The target is a DUF4065 domain-containing protein from Enterobacterales, and the sequence used here may be just one domain of it. The site is a broad surface of helices, strands and loops, combining an acidic patch, a phenylalanine-rich loop and stretches of exposed backbone.

Target sequence: MYSSEQLANKFIELGISTGNLITPMQAQKLTYIAHGISLGHSGIKLLDEPVCAWRYGPVIPSLYHALKHHGSEGIHRPVPDSAFFFAPPPELEEYANNVVNLVHKTYARYSGQTLSEFTHRTGTPWQRTYAAGESIIDDQLIKDYYQRLMAKDPACIGL

Starting binder: MKKEKEKKIKRLKNAFKGMAKTLKSRHRLFLRYLEKQLKKAKKKKGKDKKELLKEIKKMIKAFKKDMKELIEDQIEDLEEMLEEIE

Predicted structure:
């Protein structure tokens, strides 16, 4: 399991290396989607932090805090993970790297607003949690949702 | 009106639970990484040990700053939510 900043920094690095910088909203949503796909495909929890149902969608609050100073512009360098700022960041294991690469190839072409819409619709883990007045989106809801999503369109998921 | 106010109070209470879990998760992640770095420092000697211990102290200071800022953001969010109940 990883911090939100470890996962998001891999997406940021991919954006830099491909010349298509990602925005804070993209980083937020791609990290959430990677966690969901891993839960749905393999039952493996990538994120060791809560995903919360905020008014306008699922948010990883610590990542929101880390990224909010960038506004809406593309991120030019990895954000410091405060726990790892003065040491080499721990590398993702092979499985986690494969999930991040798949999610980037599949979803990084979408704007942050579009990714927000995908995760904000009726029937999503966010909507069910928010409608119940709960704050924390249960990983089981996320797992069930992404299992059903992949069953409908397995070609989207190369895992 | 009374029902809508009760719904907002429920959301505020649940938001506090989410905020508490966020802080706990960040603290757990930090302690896990700190333990690994301290184990590395125990195995080192001389200048290399002194340098790693110096970096660990910087890491602790940075973590303290990060947690303070996160708590301040959470307090601002709680204040905004409380104002909406009125």
């Amino acid at each position: 399991m990883y911090s939100s900043e470890q996962l998001a920094n891999k997406f940021i690095e991919l954006g830099i290396s491909t010349g298509n910088l990602i925005t804070p909203m993209q980083a937020q949503k791609l990290t959430y989607i990677a966690h969901g796909i891993s839960l749905g495909h393999s039952g493996i929890k990538l994120l060791d932090e809560p995903v919360c149902a905020w008014r306008y969608g699922p948010v990883i609050p610590s990542l929101y805090h880390a990224l909010k100073h960038h506004g809406s512009e593309g991120i030019h360098r990895p954000v410091p993970d405060s726990a790892f700022f003065f040491a080499p960041p721990p590398e993702l294991e092979e499985y986690a790297n494969n999930v991040v690469n798949l999610v980037h190839k599949t979803y990084a072409r979408y704007s942050g607003q579009t990714l927000s819409e995908f995760t904000h619709r009726t029937g999503t883990p966010w909507q069910r949690t928010y409608a119940a007045g709960e704050s924390i989106i249960d990983d089981q809801l996320i797992k069930d949702y992404y299992q059903r999503l992949m069953a409908k369109d397995p070609a989207c998921i190369g895992l | 009106m009374k029902k809508e106010k009760e719904k907002k109070i429920k959301r505020l209470k649940n938001a506090f639970k989410g905020m508490a879990k966020t802080l706990k998760s960040r603290h757990r992640l930090f302690l896990r990484y700190l333990e690994k770095q301290l184990k590395k420092a125990k195995k080192k000697k001389g200048k290399d040990k002194k340098e790693l211990l110096k970096e660990i102290k910087k890491m602790i200071k940075a973590f303290k700053k990060d947690m303070k800022e996160l708590i301040e953001d959470q307090i601002e969010d709680l204040e905004e939510m409380l104002e909406e109940i009125e």

The binder has two helices. Helix 1 runs from the target's Tyr130–Ile136 segment to its acidic patch of Glu5, Asp48 and Glu49. Helix 2 passes the target's Ser82–Ala87 loop and reaches its His65 and Lys68. Nothing here is measured at the bench: structures and binding effects are all model predictions. Each candidate adds mutations to the best design so far and is compared with it.

R11G/R26Q/F30L/R32K, made on the starting binder, sharply lowers predicted affinity. In the starting binder, Arg11 hydrogen-bonds to the backbone of target Tyr130, Phe30 rests on target Ala83, and Arg26 and Arg32 form salt bridges with the acidic patch. The candidate has no reliable binding pose. Removing charges at separate points along helix 1 may be responsible, though the mutations cannot be told apart.

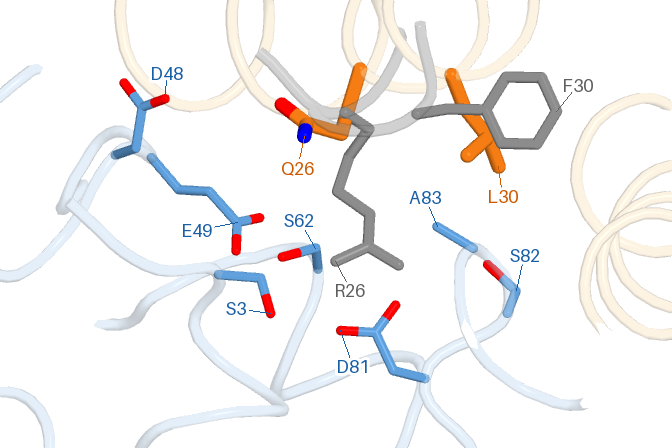
R26Q and F30L, with the candidate laid onto the earlier pose near target Glu49, Ser62 and Ala83; old side chains are gray, new ones orange and target residues blue. The close-ups each come from a single predicted structure, whose polar contacts are dashed; some don't hold up in repeat predictions, and the text doesn't count them.

With K10Y/E55D/F63W/E69Q, predicted affinity falls, and again the model cannot place the binder with confidence. Binder Lys10 hydrogen-bonds to the backbone of target Ala132, which tyrosine may be unable to do from the same position. The other original residues make little or no contact, so the cause stays open.

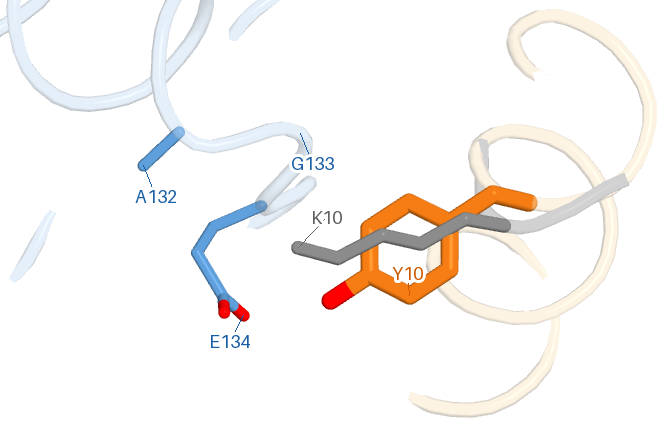
K10Y beside target Ala132, Gly133 and Glu134.

K21E raises predicted affinity and becomes the best design so far. Like the lysine before it, the glutamate lies against target Pro50 and Ile136, so its own contacts do not explain the gain. Elsewhere, binder Ala62 and Asp66 pick up contacts with target Ala83, while Lys10 loses its backbone bond. Reversing a charge on this lysine-rich helix may subtly change how it sits.

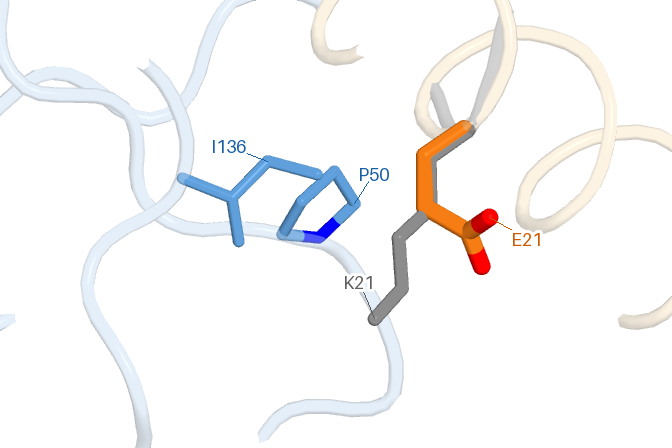
K21E with target Pro50 and Ile136.

Predicted affinity falls steeply with D66S. Binder Asp66 hydrogen-bonds to the backbone of target Ala83, despite lying near the like charge of target Glu5. Serine bonds to target Ser82 instead, and binder Leu29 and Phe30 lose their hold on the same loop. Removing a possible repulsion is not enough, perhaps because serine is too small to support this part of the interface.

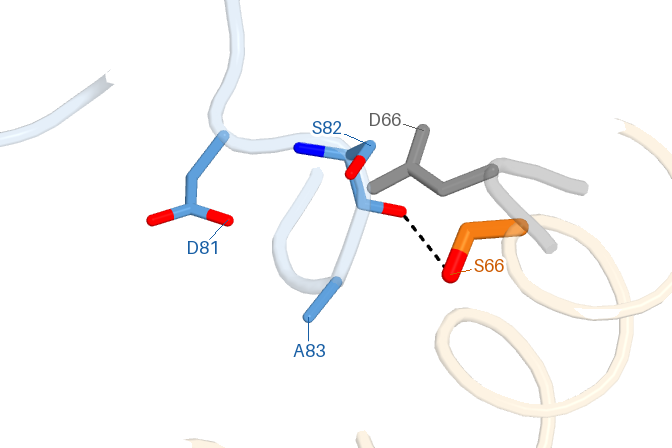
D66S beside target Asp81, Ser82 and Ala83.

K10W/R11Y/R32T/D66Y brings a large fall in predicted affinity and leaves no dependable pose. It replaces the binder side chains that bond to target Tyr130, Asp48 and Ala83, and introduces several bulky rings. Either lost polar contacts or crowding could account for the result, and no single mutation can be blamed.

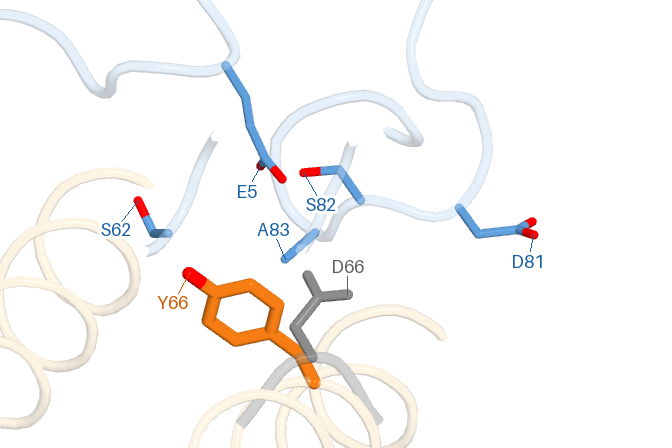
D66Y, with the candidate laid onto the earlier pose near target Glu5, Ser62 and Ser82.

For R11F/E76W, predicted affinity also falls a long way, with the pose unresolved. Binder Glu76 only grazes target Lys68, whereas Arg11 both lies against target Tyr130 and bonds to its backbone. A phenylalanine side chain cannot donate that hydrogen bond, making position 11 the likelier cause.

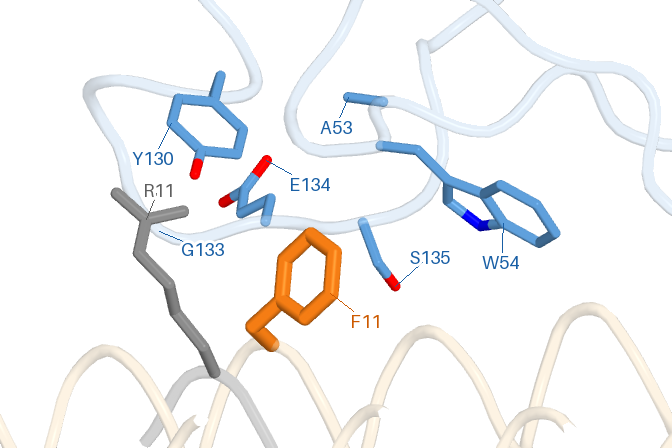
R11F near target Trp54, Tyr130 and Gly133.

R11K/R26Q cuts predicted affinity sharply. Binder Lys11 keeps the positive charge but only brushes target Tyr130 and loses the backbone bond. Binder Gln26 hydrogen-bonds to target Glu49 and Ser62, but being neutral it cannot keep the salt bridges to Glu5 and Glu49. The pair suggests that arginine's shape matters at 11, that charge matters at 26, or both.

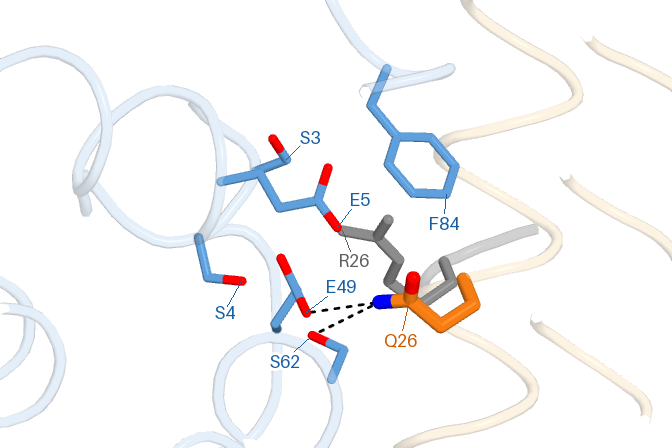
R26Q among target Glu5, Glu49, Ser62 and Phe84.

Under A62G/K65P, predicted affinity falls. Binder Ala62 sits against target Ala83 and Phe86, and glycine gives up nearly all of that contact. Proline removes the salt bridge from binder Lys65 to target Asp81. Both new residues tend to destabilize helices, so helix 2 may suffer as well.

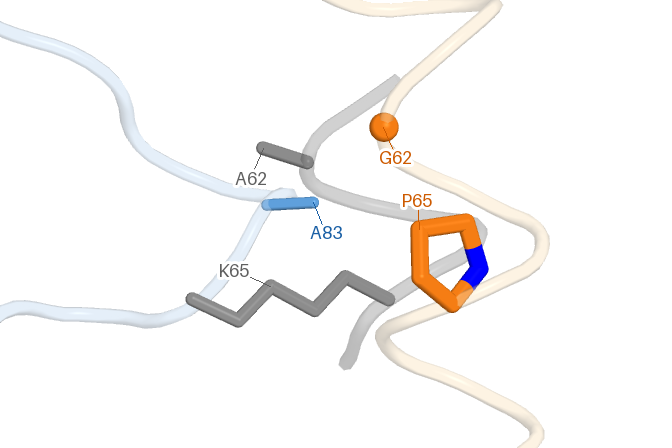
A62G and K65P near target Ala83, with the old binder laid onto the new pose.

R11H/K17M/R26H/Y33W sends predicted affinity far down, and no convincing pose emerges. Histidine is shorter than arginine and mostly uncharged, so it is probably a poor substitute at both the target's Tyr130 backbone and its acidic patch. Binder Tyr33, which contacts target Phe84 and Ala87, grows bulkier too, while the replaced Lys17 has little contact to lose.

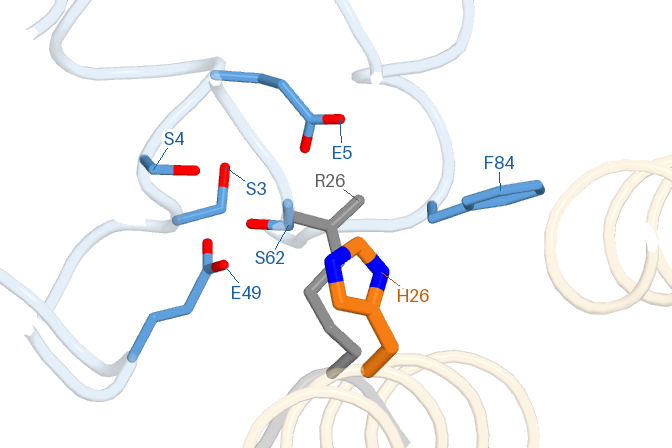
R26H near target Glu5, Glu49 and Ser62.

Predicted affinity drops heavily with A15S/E21I/R28Q/D73S, which also lacks a trustworthy pose. The candidate removes the charges that pair binder Arg28 with target Asp48 and binder Asp73 with target Lys68, plausibly loosening both helices. It also replaces the favorable Glu21, so several explanations fit.

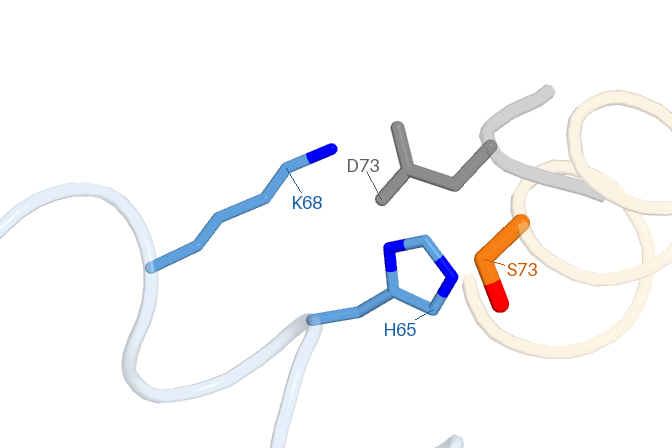
D73S beside target His65 and Lys68.

With L29Q/D66Y/E69S/D77H, predicted affinity rises, and this candidate is carried forward. Binder Gln29 turns leucine's nonpolar contact with the acidic patch into hydrogen bonds to target Glu49 and the Asp48 backbone. Binder Tyr66 removes the negative charge near target Glu5 and lies against target His65, to which the previously uninvolved position 69 now hydrogen-bonds through serine. Binder His77 stacks against and bonds to target Trp54, which aspartate scarcely reached.

The credit belongs to the set. Still, the gain shows that Asp66's bond to target Ala83 is dispensable here, and that D66Y, earlier part of a poor candidate, can be accommodated.

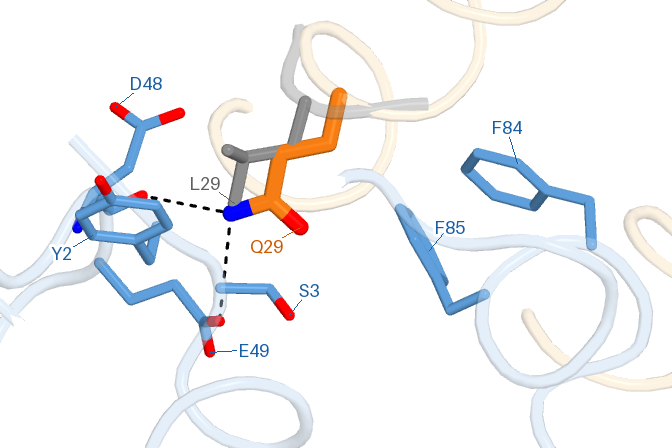
L29Q among target Ser3, Asp48, Glu49 and Phe84.

N14Y/G18L/Y33L/D73S produces a steep fall in predicted affinity. Binder Tyr14 loses asparagine's hydrogen bonds to target Gly133 and Glu134, and Ser73 trades the salt bridge with target Lys68 for a hydrogen bond. Binder Leu33 shifts from target Phe84 to Phe86. Leu18 gains packing on target Pro50, Cys52, Pro61 and Ile136, but the added nonpolar contact seems not to repay the polar losses, or may itself crowd the helix.

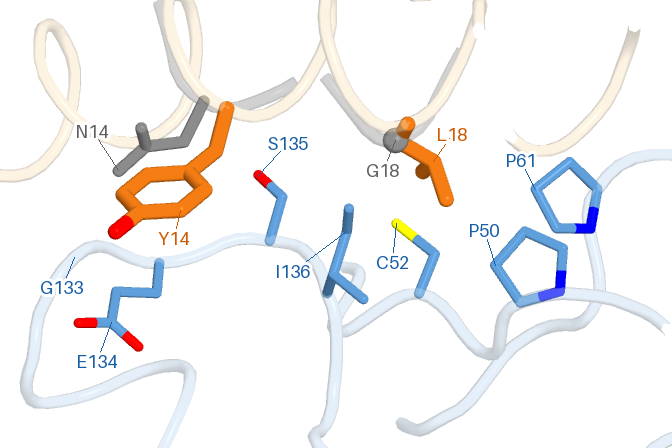
G18L and N14Y near target Pro50, Cys52, Glu134 and Ile136.

K7L/R26K lifts predicted affinity and is the new best design so far. Binder Lys26 keeps arginine's salt bridges to target Glu5 and Glu49 and adds a hydrogen bond to target Ser82. Leu7 gives up lysine's bond to the backbone of target Ala131 and makes only glancing contact. Either mutation could supply the gain, but position 26 appears to need a positive charge more than arginine specifically.

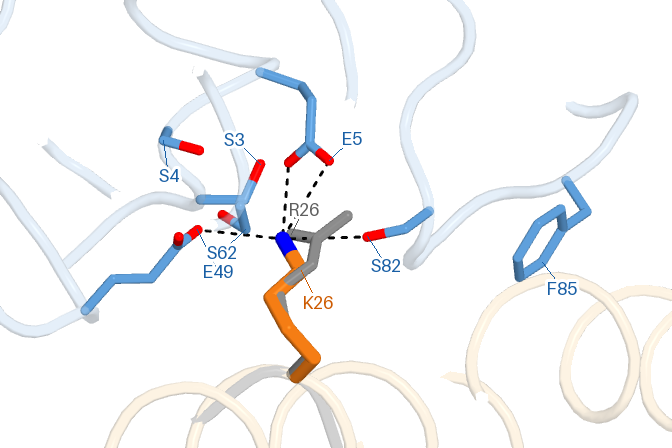
R26K with target Glu5, Glu49, Ser62 and Ser82.

Predicted affinity falls with L70R. Arginine lies against target His65 just as leucine does, but nearby the binder's Ser69 loses its bond to His65 and its Glu76 loses a salt bridge to target Lys68. A long, positive side chain probably disturbs these neighboring polar contacts.

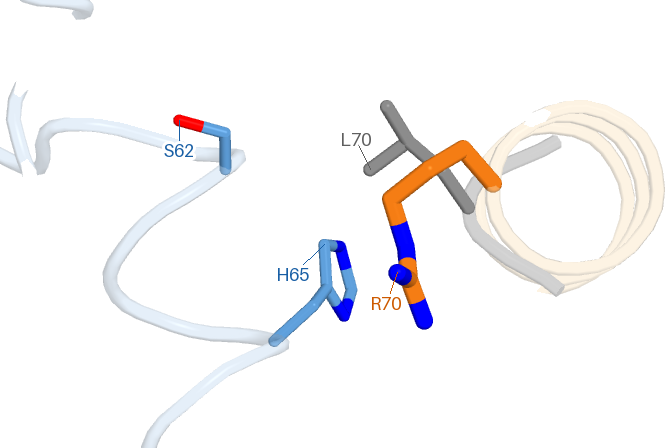
L70R beside target Ser62 and His65.

K44A leaves predicted affinity essentially unchanged and is not kept. Position 44 is in the loop between the binder's helices, where neither side chain steadily touches the target.

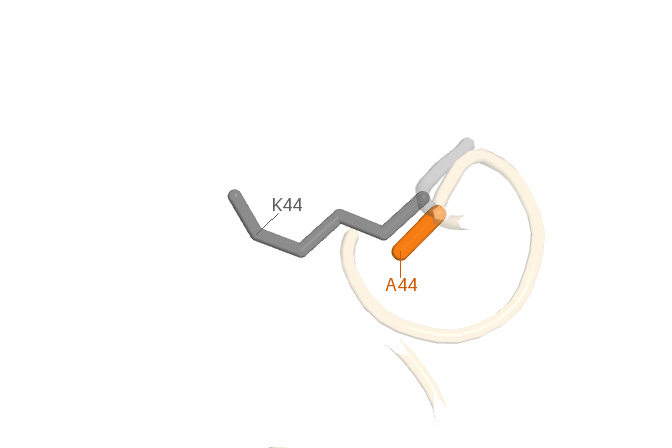
K44A, with no target residue close enough to be drawn.

With E55Q/M59G, predicted affinity holds about level, so the best design so far stays as it is. Binder position 55 has no lasting contact before or after, and both methionine and glycine at 59 only skim target Phe85. Neither side chain appears to contribute much.

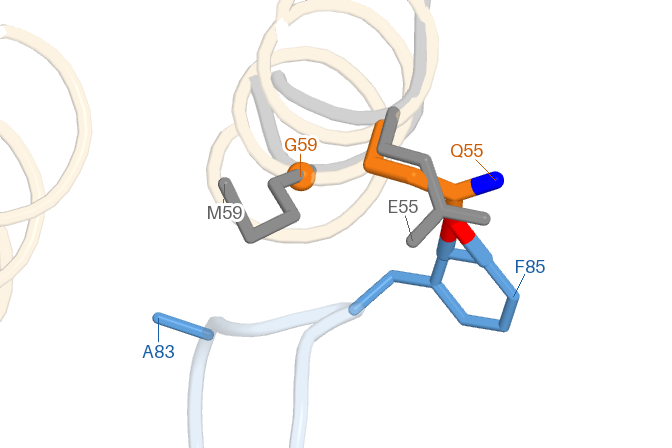
M59G and E55Q near target Ala83 and Phe85.

G18S/K26T/F30I/Q74K makes predicted affinity fall sharply. Binder Thr26, short and neutral, loses all steady contact, including the salt bridges to target Glu5 and Glu49. Binder Ser18 gains a bond to target Ser135 and Ile30 reaches target Phe86, while position 74 stays peripheral. Binder Lys10 and Asn14 also let go of target Glu134. The lost charge at 26 is the likeliest cause, in line with the glutamine and histidine candidates, though it is never tested alone.

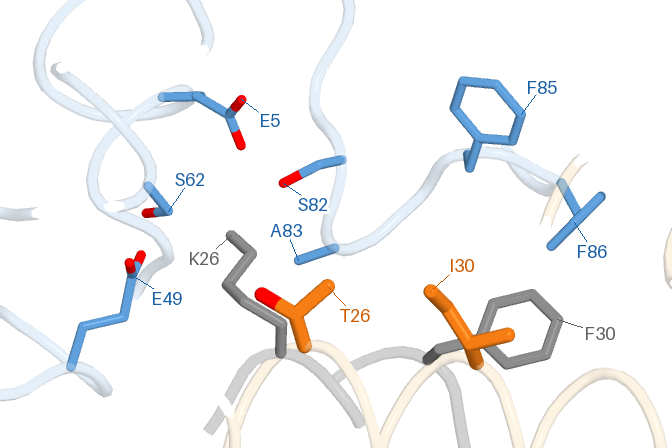
K26T and F30I near target Glu5, Glu49, Ser82 and Phe86.

The best design overall carries K7L/K21E/R26K/L29Q/D66Y/E69S/D77H. Its predicted affinity is far above the starting binder's, and its interface is modelled with confidence.

Final binder: MKKEKELKIKRLKNAFKGMAETLKSKHRQFLRYLEKQLKKAKKKKGKDKKELLKEIKKMIKAFKKYMKSLIEDQIEHLEEMLEEIE

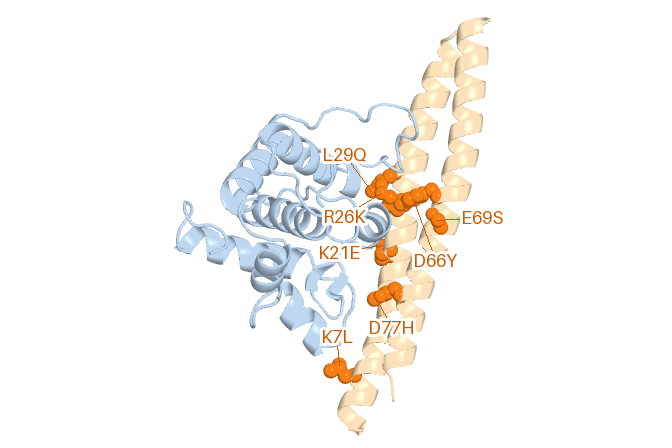
The final complex, with the target in pale blue, the binder in pale orange and the side chains that differ from the start as orange spheres.

Against this target, the predictions favor a binder that meets the acidic patch with long, positive side chains: lysine or arginine at 26 for target Glu5 and Glu49, and arginines at 28 and 32 for target Asp48, with a hydrogen-bonding glutamine at 29. Along the target's Tyr130–Glu134 stretch, they favor hydrogen-bond donors, namely binder Lys10, Arg11 and Asn14. Every candidate that replaces Arg11 fares much worse, although each carries other mutations. At binder position 21, glutamate is preferred to lysine.

On helix 2, the favored arrangement puts Ala62, Phe63 and Tyr66 against the target's phenylalanine-rich loop, with Tyr33 joining from helix 1. Binder Ser69 and Leu70 flank target His65, Asp73 and Glu76 pair with target Lys68, and His77 meets target Trp54. The predictions argue against serine at binder position 66 and arginine at 70 and, less directly, against a neutral residue at 26, helix breakers at 62 and 65, and trading polar contacts for bulk. Binder positions 44, 55 and 59 tolerate the changes tried.